Scientist: The target is a DUF86 domain-containing protein from candidate-phyla bacteria, with this sequence: MRVYFLEHIIESIEYIEENIGDATENDFYDDVPMQDAAIRRLQVIGEAVKNLPYEYREQHAEIEWRKASGMRDVIVHEYFTIDLQLVWNVIKNELPRFKNKLEELLRQ

The starting design is a 74-residue minibinder: SDEAREELYELVDIADDAADQRDPKRFREAAEEVIELVEENPELGDEAFSLYLILVLLYIRLVSGSGRRRRRRR

Modelled complex:
Amino acid sequence: MRVYFLEHIIESIEYIEENIGDATENDFYDDVPMQDAAIRRLQVIGEAVKNLPYEYREQHAEIEWRKASGMRDVIVHEYFTIDLQLVWNVIKNELPRFKNKLEELLRQ
Amino acid sequence: SDEAREELYELVDIADDAADQRDPKRFREAAEEVIELVEENPELGDEAFSLYLILVLLYIRLVSGSGRRRRRRR
Repeated sequence: MRVYFLEHIIESIEYIEENIGDATENDFYDDVPMQDAAIRRLQVIGEAVKNLPYEYREQHAEIEWRKASGMRDVIVHEYFTIDLQLVWNVIKNELPRFKNKLEELLRQ
Repeated sequence: SDEAREELYELVDIADDAADQRDPKRFREAAEEVIELVEENPELGDEAFSLYLILVLLYIRLVSGSGRRRRRRR
């Protein structure tokens, strides 16, 4: 049963959201403990995502291809540094959309 | 095509393994091939959100190792 992967990912996203709270982007940049907690939890999410069935990973890929091209630029130019703006953008924009999709899958 | 989709998942598995092994050169090569494959096969773009998220999370895992620096993108 793969339901535990979905719930684990959702819980991890919610943990990040609670850790961030009402912080602004600039608050995040200035708060190393907040950064560390978020990054560690993103690693947990990454582990869990690779266990998702392929059909859960493939839904609704509109316009995100342009973001993959931006990833190329990051890889070429920022080889050994963590891009905190990328981390913040993932937390604020990508994870909420992903969580909503996972919650929809659980309601089936 | 089905062959392109199969290659896509193989490349993502390679990137995943490279991140686990902390091999940034191998990760970069695999990630660049994914991007090229999607560019050559526009029908795969419908899956790009999940792919982009996976690649970003793998990248974060790779560079979060001990001794990595942090910076604000300007």

Where does it sit?

Colleague: Its third helix lies among the target's helices, against hydrophobic residues such as L42, V49, M71 and F98. Its first two helices reach target K50 and R72, and its arginine tail runs along the target strand at T81 to D83. Every structure and outcome here is a prediction, and none is a measurement.

Scientist: How does V38S+R69E+R72T fare against that start?

Colleague: It ranks lower, and no reliable pose emerges. Binder V38 lay against target W65, binder R69 made a backbone hydrogen bond with target I82, and binder R72 touched target Y29. Losing hydrophobic contact or tail charge could hurt, but the three changes can't be separated.

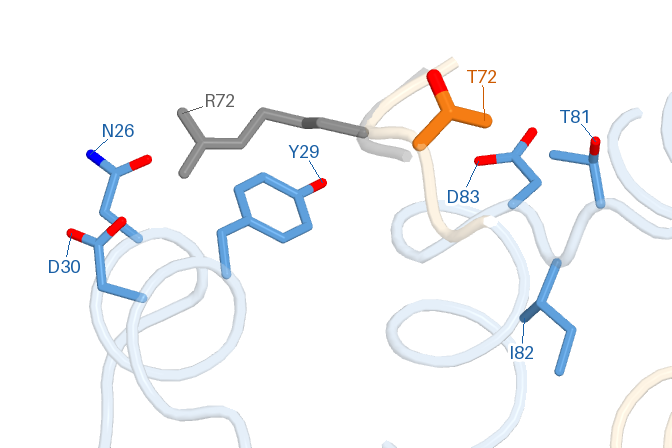
R72T near target Y29 and T81 to D83, with the old side chain gray, the new one orange and target residues blue. These views use one predicted model apiece and draw its polar contacts as dashes; the text follows the consensus of the predictions, so the two can differ.

Scientist: And D20G+I60K?

Colleague: Lower too, with the binder's placement uncertain. Glycine cannot keep binder D20's salt bridge to target K50. Binder I60 rested on target V87, so lysine there would probably bury a charge among hydrocarbons.

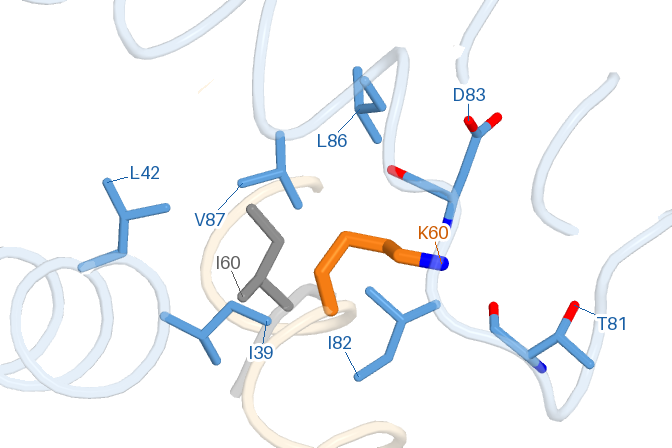
I60K laid onto the earlier pose, near target I39, L42 and V87.

Scientist: What about R5G+F49L+R73L?

Colleague: The ranking hardly moves, so the start remains the running best. Binder positions 5 and 73 give up salt bridges to target E58 and D83, while position 49 trades target A61 and E64 for F98. Either those bridges matter little or the new hydrophobic contact offsets them.

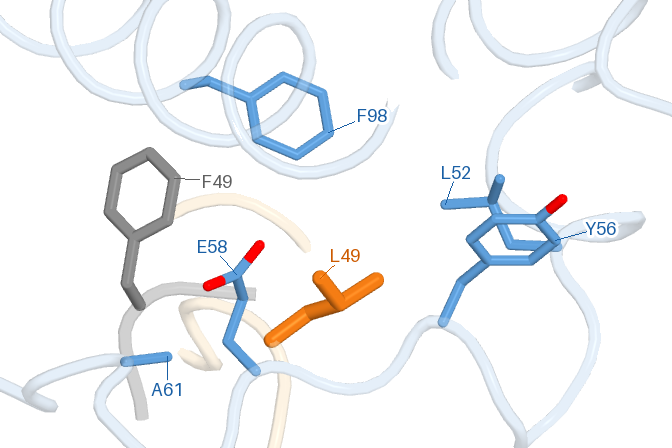
F49L near target Y56, A61 and F98, with the old binder laid onto the new pose.

Scientist: Next comes E47Y+F49M+R61K.

Colleague: That ranks higher and becomes the running best. Binder E47 sat beside target E58, acid against acid, whereas tyrosine leans on target Y54. The flexible binder M49 reaches target Y56, F98 and K101. Binder K61 only grazes target Q43, losing arginine's salt bridge to target E47 but also its proximity to the positive target K50. Less repulsion and better packing plausibly contribute together.

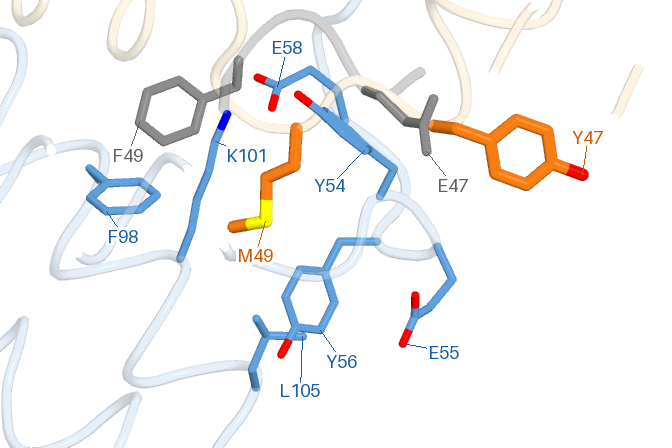
F49M and E47Y near target Y54, E58 and F98, with the old binder laid onto the new pose.

Scientist: What does D13Y+D46F+R73Q do to that design?

Colleague: It ranks far lower, without a trustworthy pose. Binder D46 had a salt bridge to target R57, while binder D13 and R73 only brushed target K50 and Y29. Replacing two acids with bulky rings near positive residues may be the trouble.

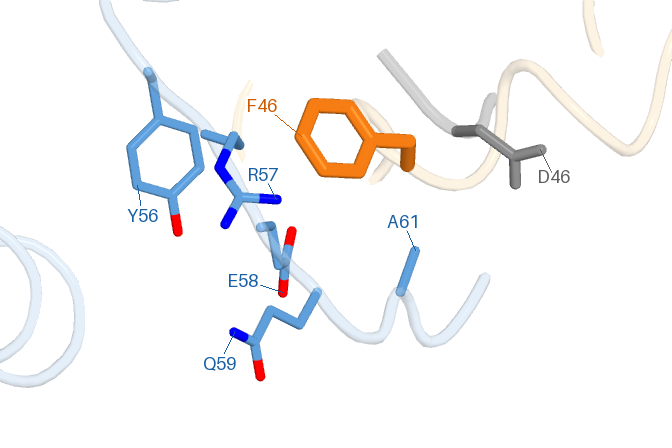
D46F near target R57, E58 and Q59.

Scientist: And D46Y+Y47L+V63L?

Colleague: This step ranks lower. Binder Y46 loses the bridge to target R57 and merely skims its neighbors, and binder L47 makes little of tyrosine's contact with target Y54. Binder L63 adds target F80 to its contacts with T81 and I82, apparently too little to compensate.

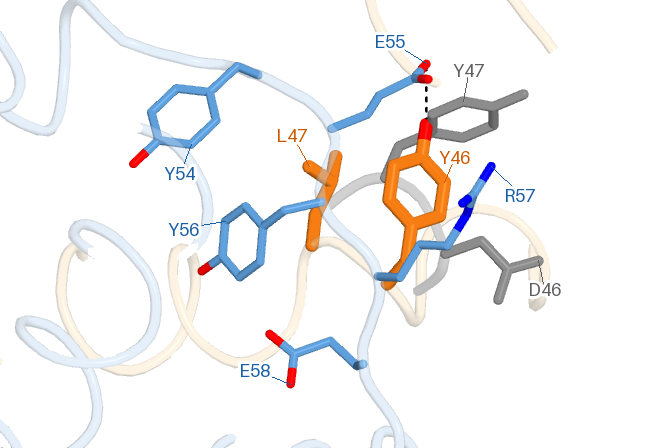
D46Y and Y47L beside target Y54 through E58.

Scientist: What happens with L53K alone?

Colleague: It ranks far lower, and the complex is no longer predicted with confidence. Binder L53 nestled against target V49 and F98. Lysine would have to shed water to enter that oily patch, which likely explains the drop.

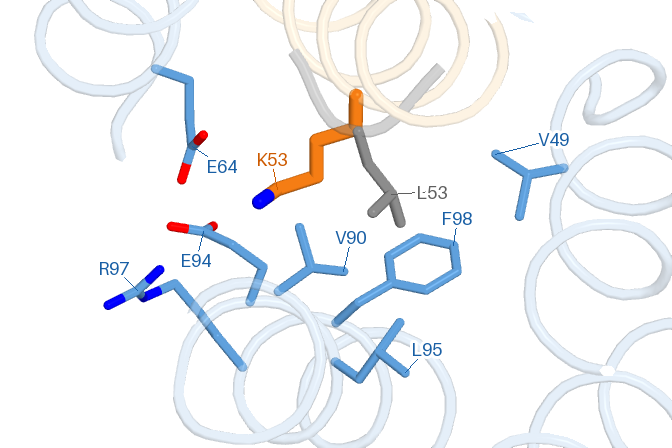
L53K laid onto the earlier pose, near target V49, L95 and F98.

Scientist: How about F27S+E36Q+R68I?

Colleague: Far lower again, with no dependable pose. Binder F27 and E36 only grazed target I75 and R72, and binder R68 lay on target F80. Such modest contacts don't explain so large a fall.

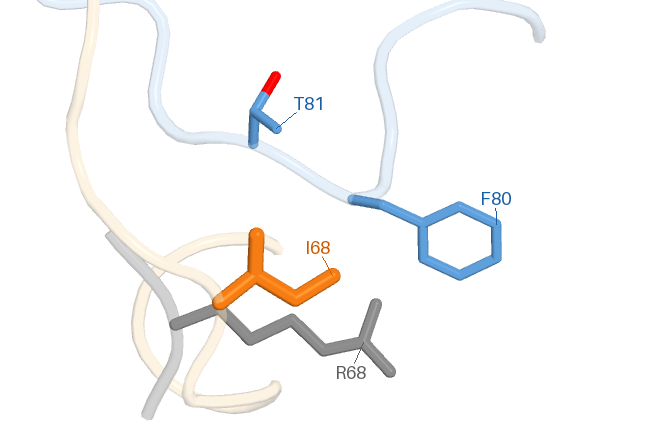
R68I beside target F80 and T81.

Scientist: Then L57G+R69Y?

Colleague: The pair ranks higher and is carried forward. Binder L57 pressed on target L42, I45 and G46, and glycine leaves only faint contact there. Binder Y69 settles onto target I82, which arginine had hardly reached. Elsewhere, binder Y59 gains a hydrogen bond to the backbone of target T81. Glycine usually destabilizes a helix, so perhaps the freed space improves the seating, or tyrosine supplies the gain.

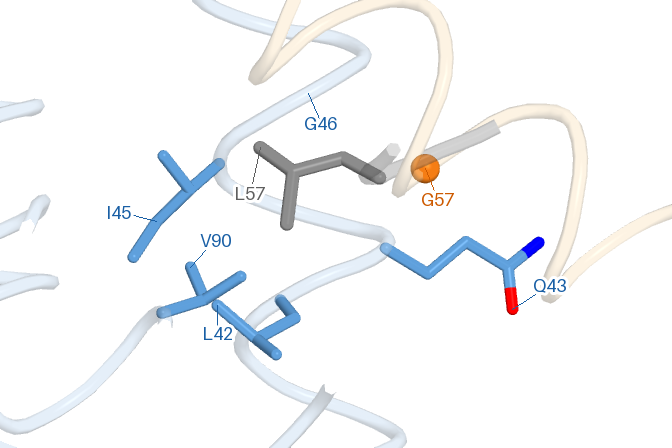
L57G facing target L42, Q43, I45 and G46.

Scientist: What does M49E give?

Colleague: It ranks level with the running best and isn't kept. Binder M49 touched target E94 and F98. Glutamate instead forms a salt bridge with target K101 but approaches the acidic target E58, so gains and losses may cancel.

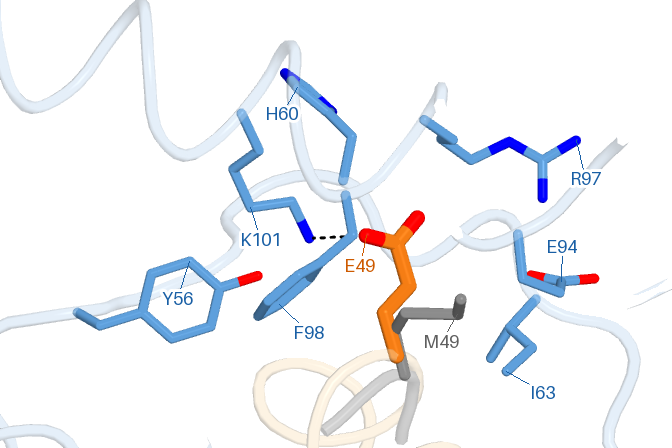
M49E near target E94, F98 and K101.

Scientist: And Y52R?

Colleague: This ranks higher, giving a new running best. Binder Y52 lay against target A68, M71, V90 and E94. Arginine keeps the M71 and E94 contacts, adds salt bridges to target D73 and E94, and hydrogen-bonds to the backbone of target G70. The gain belongs to this one change, probably because a long, positive side chain can both pack and reach the acids.

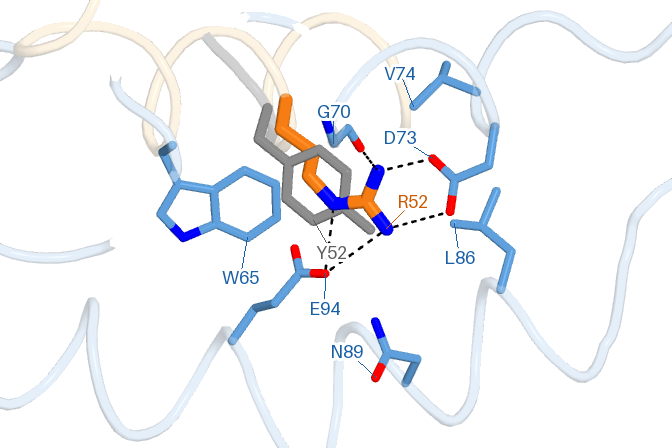
Y52R among target G70, D73 and E94.

Scientist: Where does I35V+D46S+R68E land?

Colleague: It ranks about the same and is set aside. Binder V35 keeps target M71 and R72 but loses I75. Binder S46 turns aspartate's repulsion with target E58 into a hydrogen bond, while surrendering a salt bridge to target R66. Binder position 68 loses only a glancing touch on target F80.

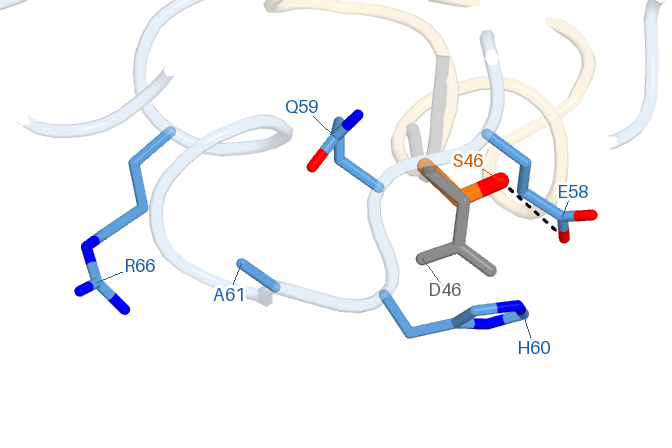
D46S near target E58, Q59 and R66.

Scientist: What about L51V+I60L?

Colleague: It ranks higher, and both changes stay. Binder V51 rests on target M71, which leucine scarcely met. Binder L60 keeps isoleucine's contacts with target I39, L42 and Q43 and adds I82. Both positions remain hydrophobic, so better shape matching is a likely reason, though binder D46 also regains its bridge to target R57.

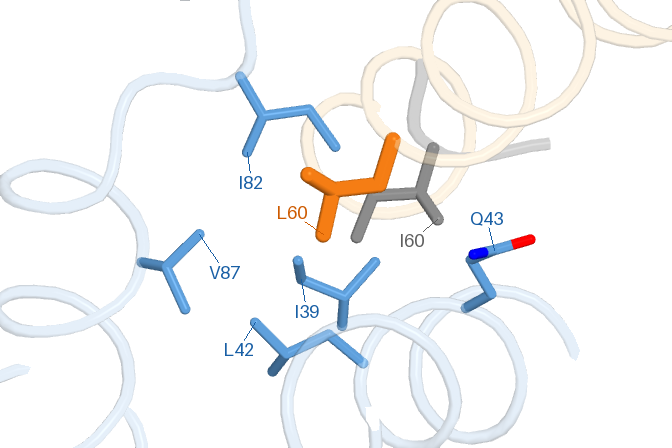
I60L among target I39, L42, Q43 and I82.

Scientist: And D46S+A48V?

Colleague: The rank is essentially unchanged, so the running best stands. Binder S46 drops the bridge to target R57 and sits against target E58 and A61. Binder position 48 shifts from target W65 to M71, seemingly an even exchange overall.

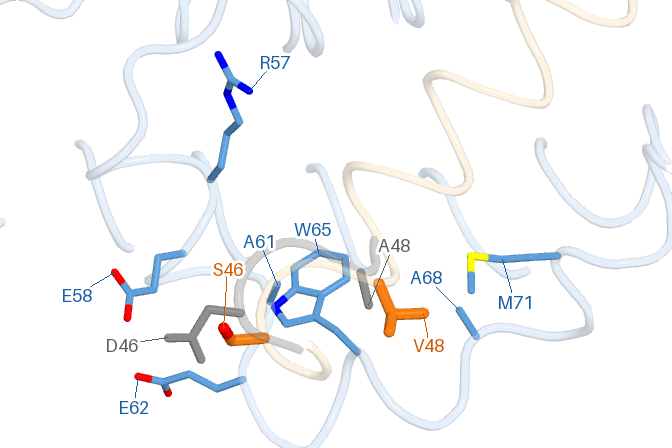
D46S and A48V near target R57, E58, W65 and M71.

Scientist: How does Y9W+D46S+A48R compare?

Colleague: It ranks higher and takes over as the running best. Binder Y9 hardly reached target K50, whereas tryptophan's broad ring lies on target Y54 and R57. Binder R48 spans target W65 and M71, where alanine met only W65. Binder S46 replaces the R57 bridge with a hydrogen bond to target E58. Since D46S appeared in two level steps, the larger side chains are the likelier source of the gain.

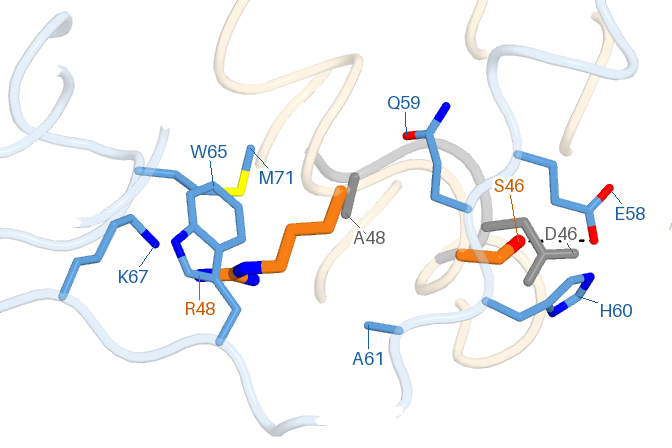
A48R and D46S near target E58, Q59, W65 and M71.

Scientist: What does V34I+R72M do?

Colleague: It ranks lower. Binder position 34 has no lasting target contact either way. Binder M72 keeps the backbone hydrogen bonds to target I82 and L84 but loses arginine's salt bridge to target D83. That suggests the charge matters, though V34I could be disturbing the binder's own packing.

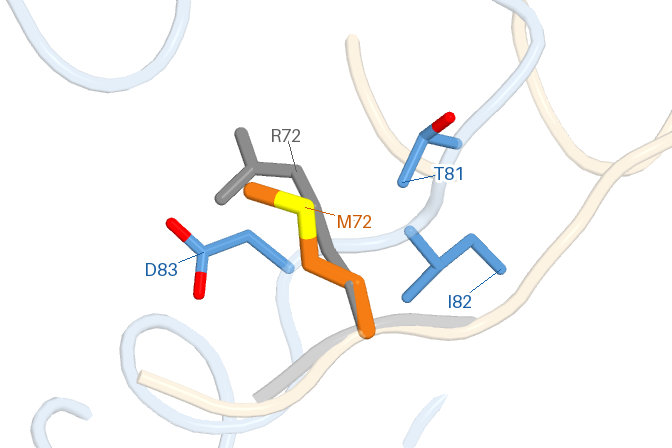
R72M alongside target T81, I82 and D83.

Scientist: And P42E+R68E?

Colleague: It ranks neither higher nor lower, and isn't adopted. Binder R68 only brushed target F80, and neither new glutamate holds a target contact, so little changes at the interface.

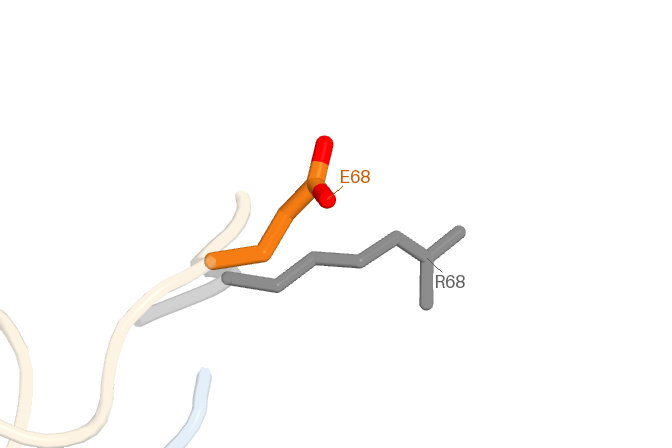
R68E, with no target residue close enough to draw.

Scientist: What about D16A+A31V?

Colleague: That ranks lower. Binder A16 still touches target K50 but cannot make aspartate's salt bridge. Binder V31 meets target I75 more fully than alanine did, yet binder F27 and V51 lose their contacts with target Y79 and M71. The missing bridge or crowding by valine could be responsible.

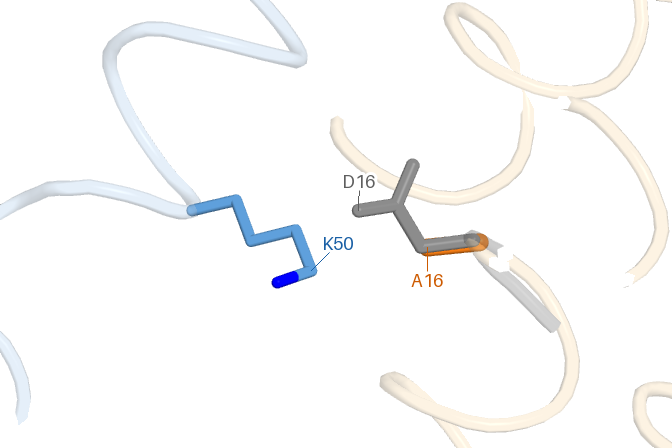
D16A beside target K50.

Scientist: And E6R+I35V?

Colleague: The two designs rank about equally, so the running best stays. Binder position 6 has no consistent target contact with either charge, and binder V35 touches target M71, R72 and I75 just as isoleucine did.

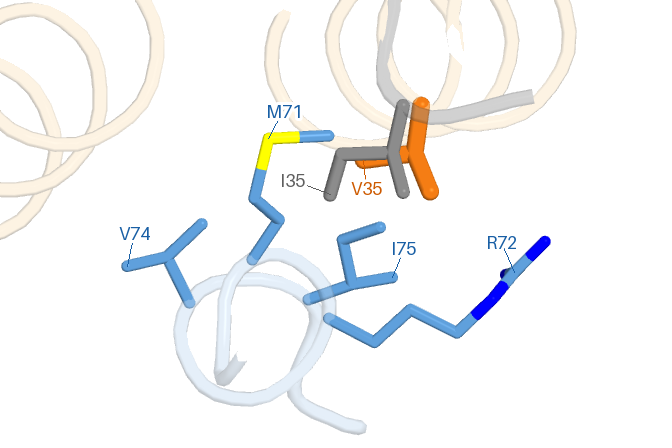
I35V against target M71, R72 and I75.

Scientist: Which design is best overall?

Colleague: The one carrying Y9W+D46S+E47Y+A48R+F49M+L51V+Y52R+L57G+I60L+R61K+R69Y. It ranks far higher than the start, and its predicted interface is confident. Its sequence is: SDEAREELWELVDIADDAADQRDPKRFREAAEEVIELVEENPELGSYRMSVRLILVGLYLKLVSGSGRYRRRRR

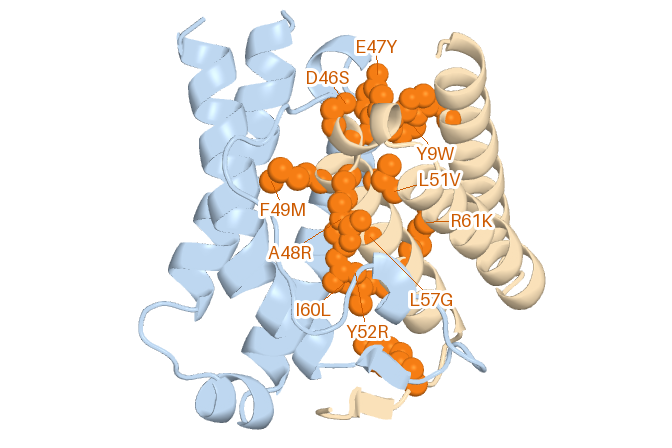
The final complex, with the target pale blue, the binder pale orange and side chains that differ from the start as orange spheres.

Scientist: So what does this target want from a binder?

Colleague: The predictions favor a hydrophobic face on the binder's third helix. Binder L53 meets target L95 and F98, binder V51 meets target M71, and binder L60 fits among target I39, L42 and I82. Binder Y59 combines packing with hydrogen bonds to the target strand's backbone, and position 57 can be very small.

Around that core, they favor complementary charges: binder R52 for target D73 and E94, binder D13 and D16 for target K50, and binder R72 for target D83, where the tail also pairs backbone to backbone. Large side chains appear in higher-ranking combinations: binder W9 and Y47 near target R57, binder R48 over target W65, and binder Y69 on target I82. Binder positions 35 and 49 allow some variation, and 6 and 42 make no steady contact.

The clearest thing to avoid is lysine at binder position 53. With less certainty, because other changes came along, the predictions also disfavor lysine at 60, aromatic rings at 46, and removing the charges at binder positions 16 and 72.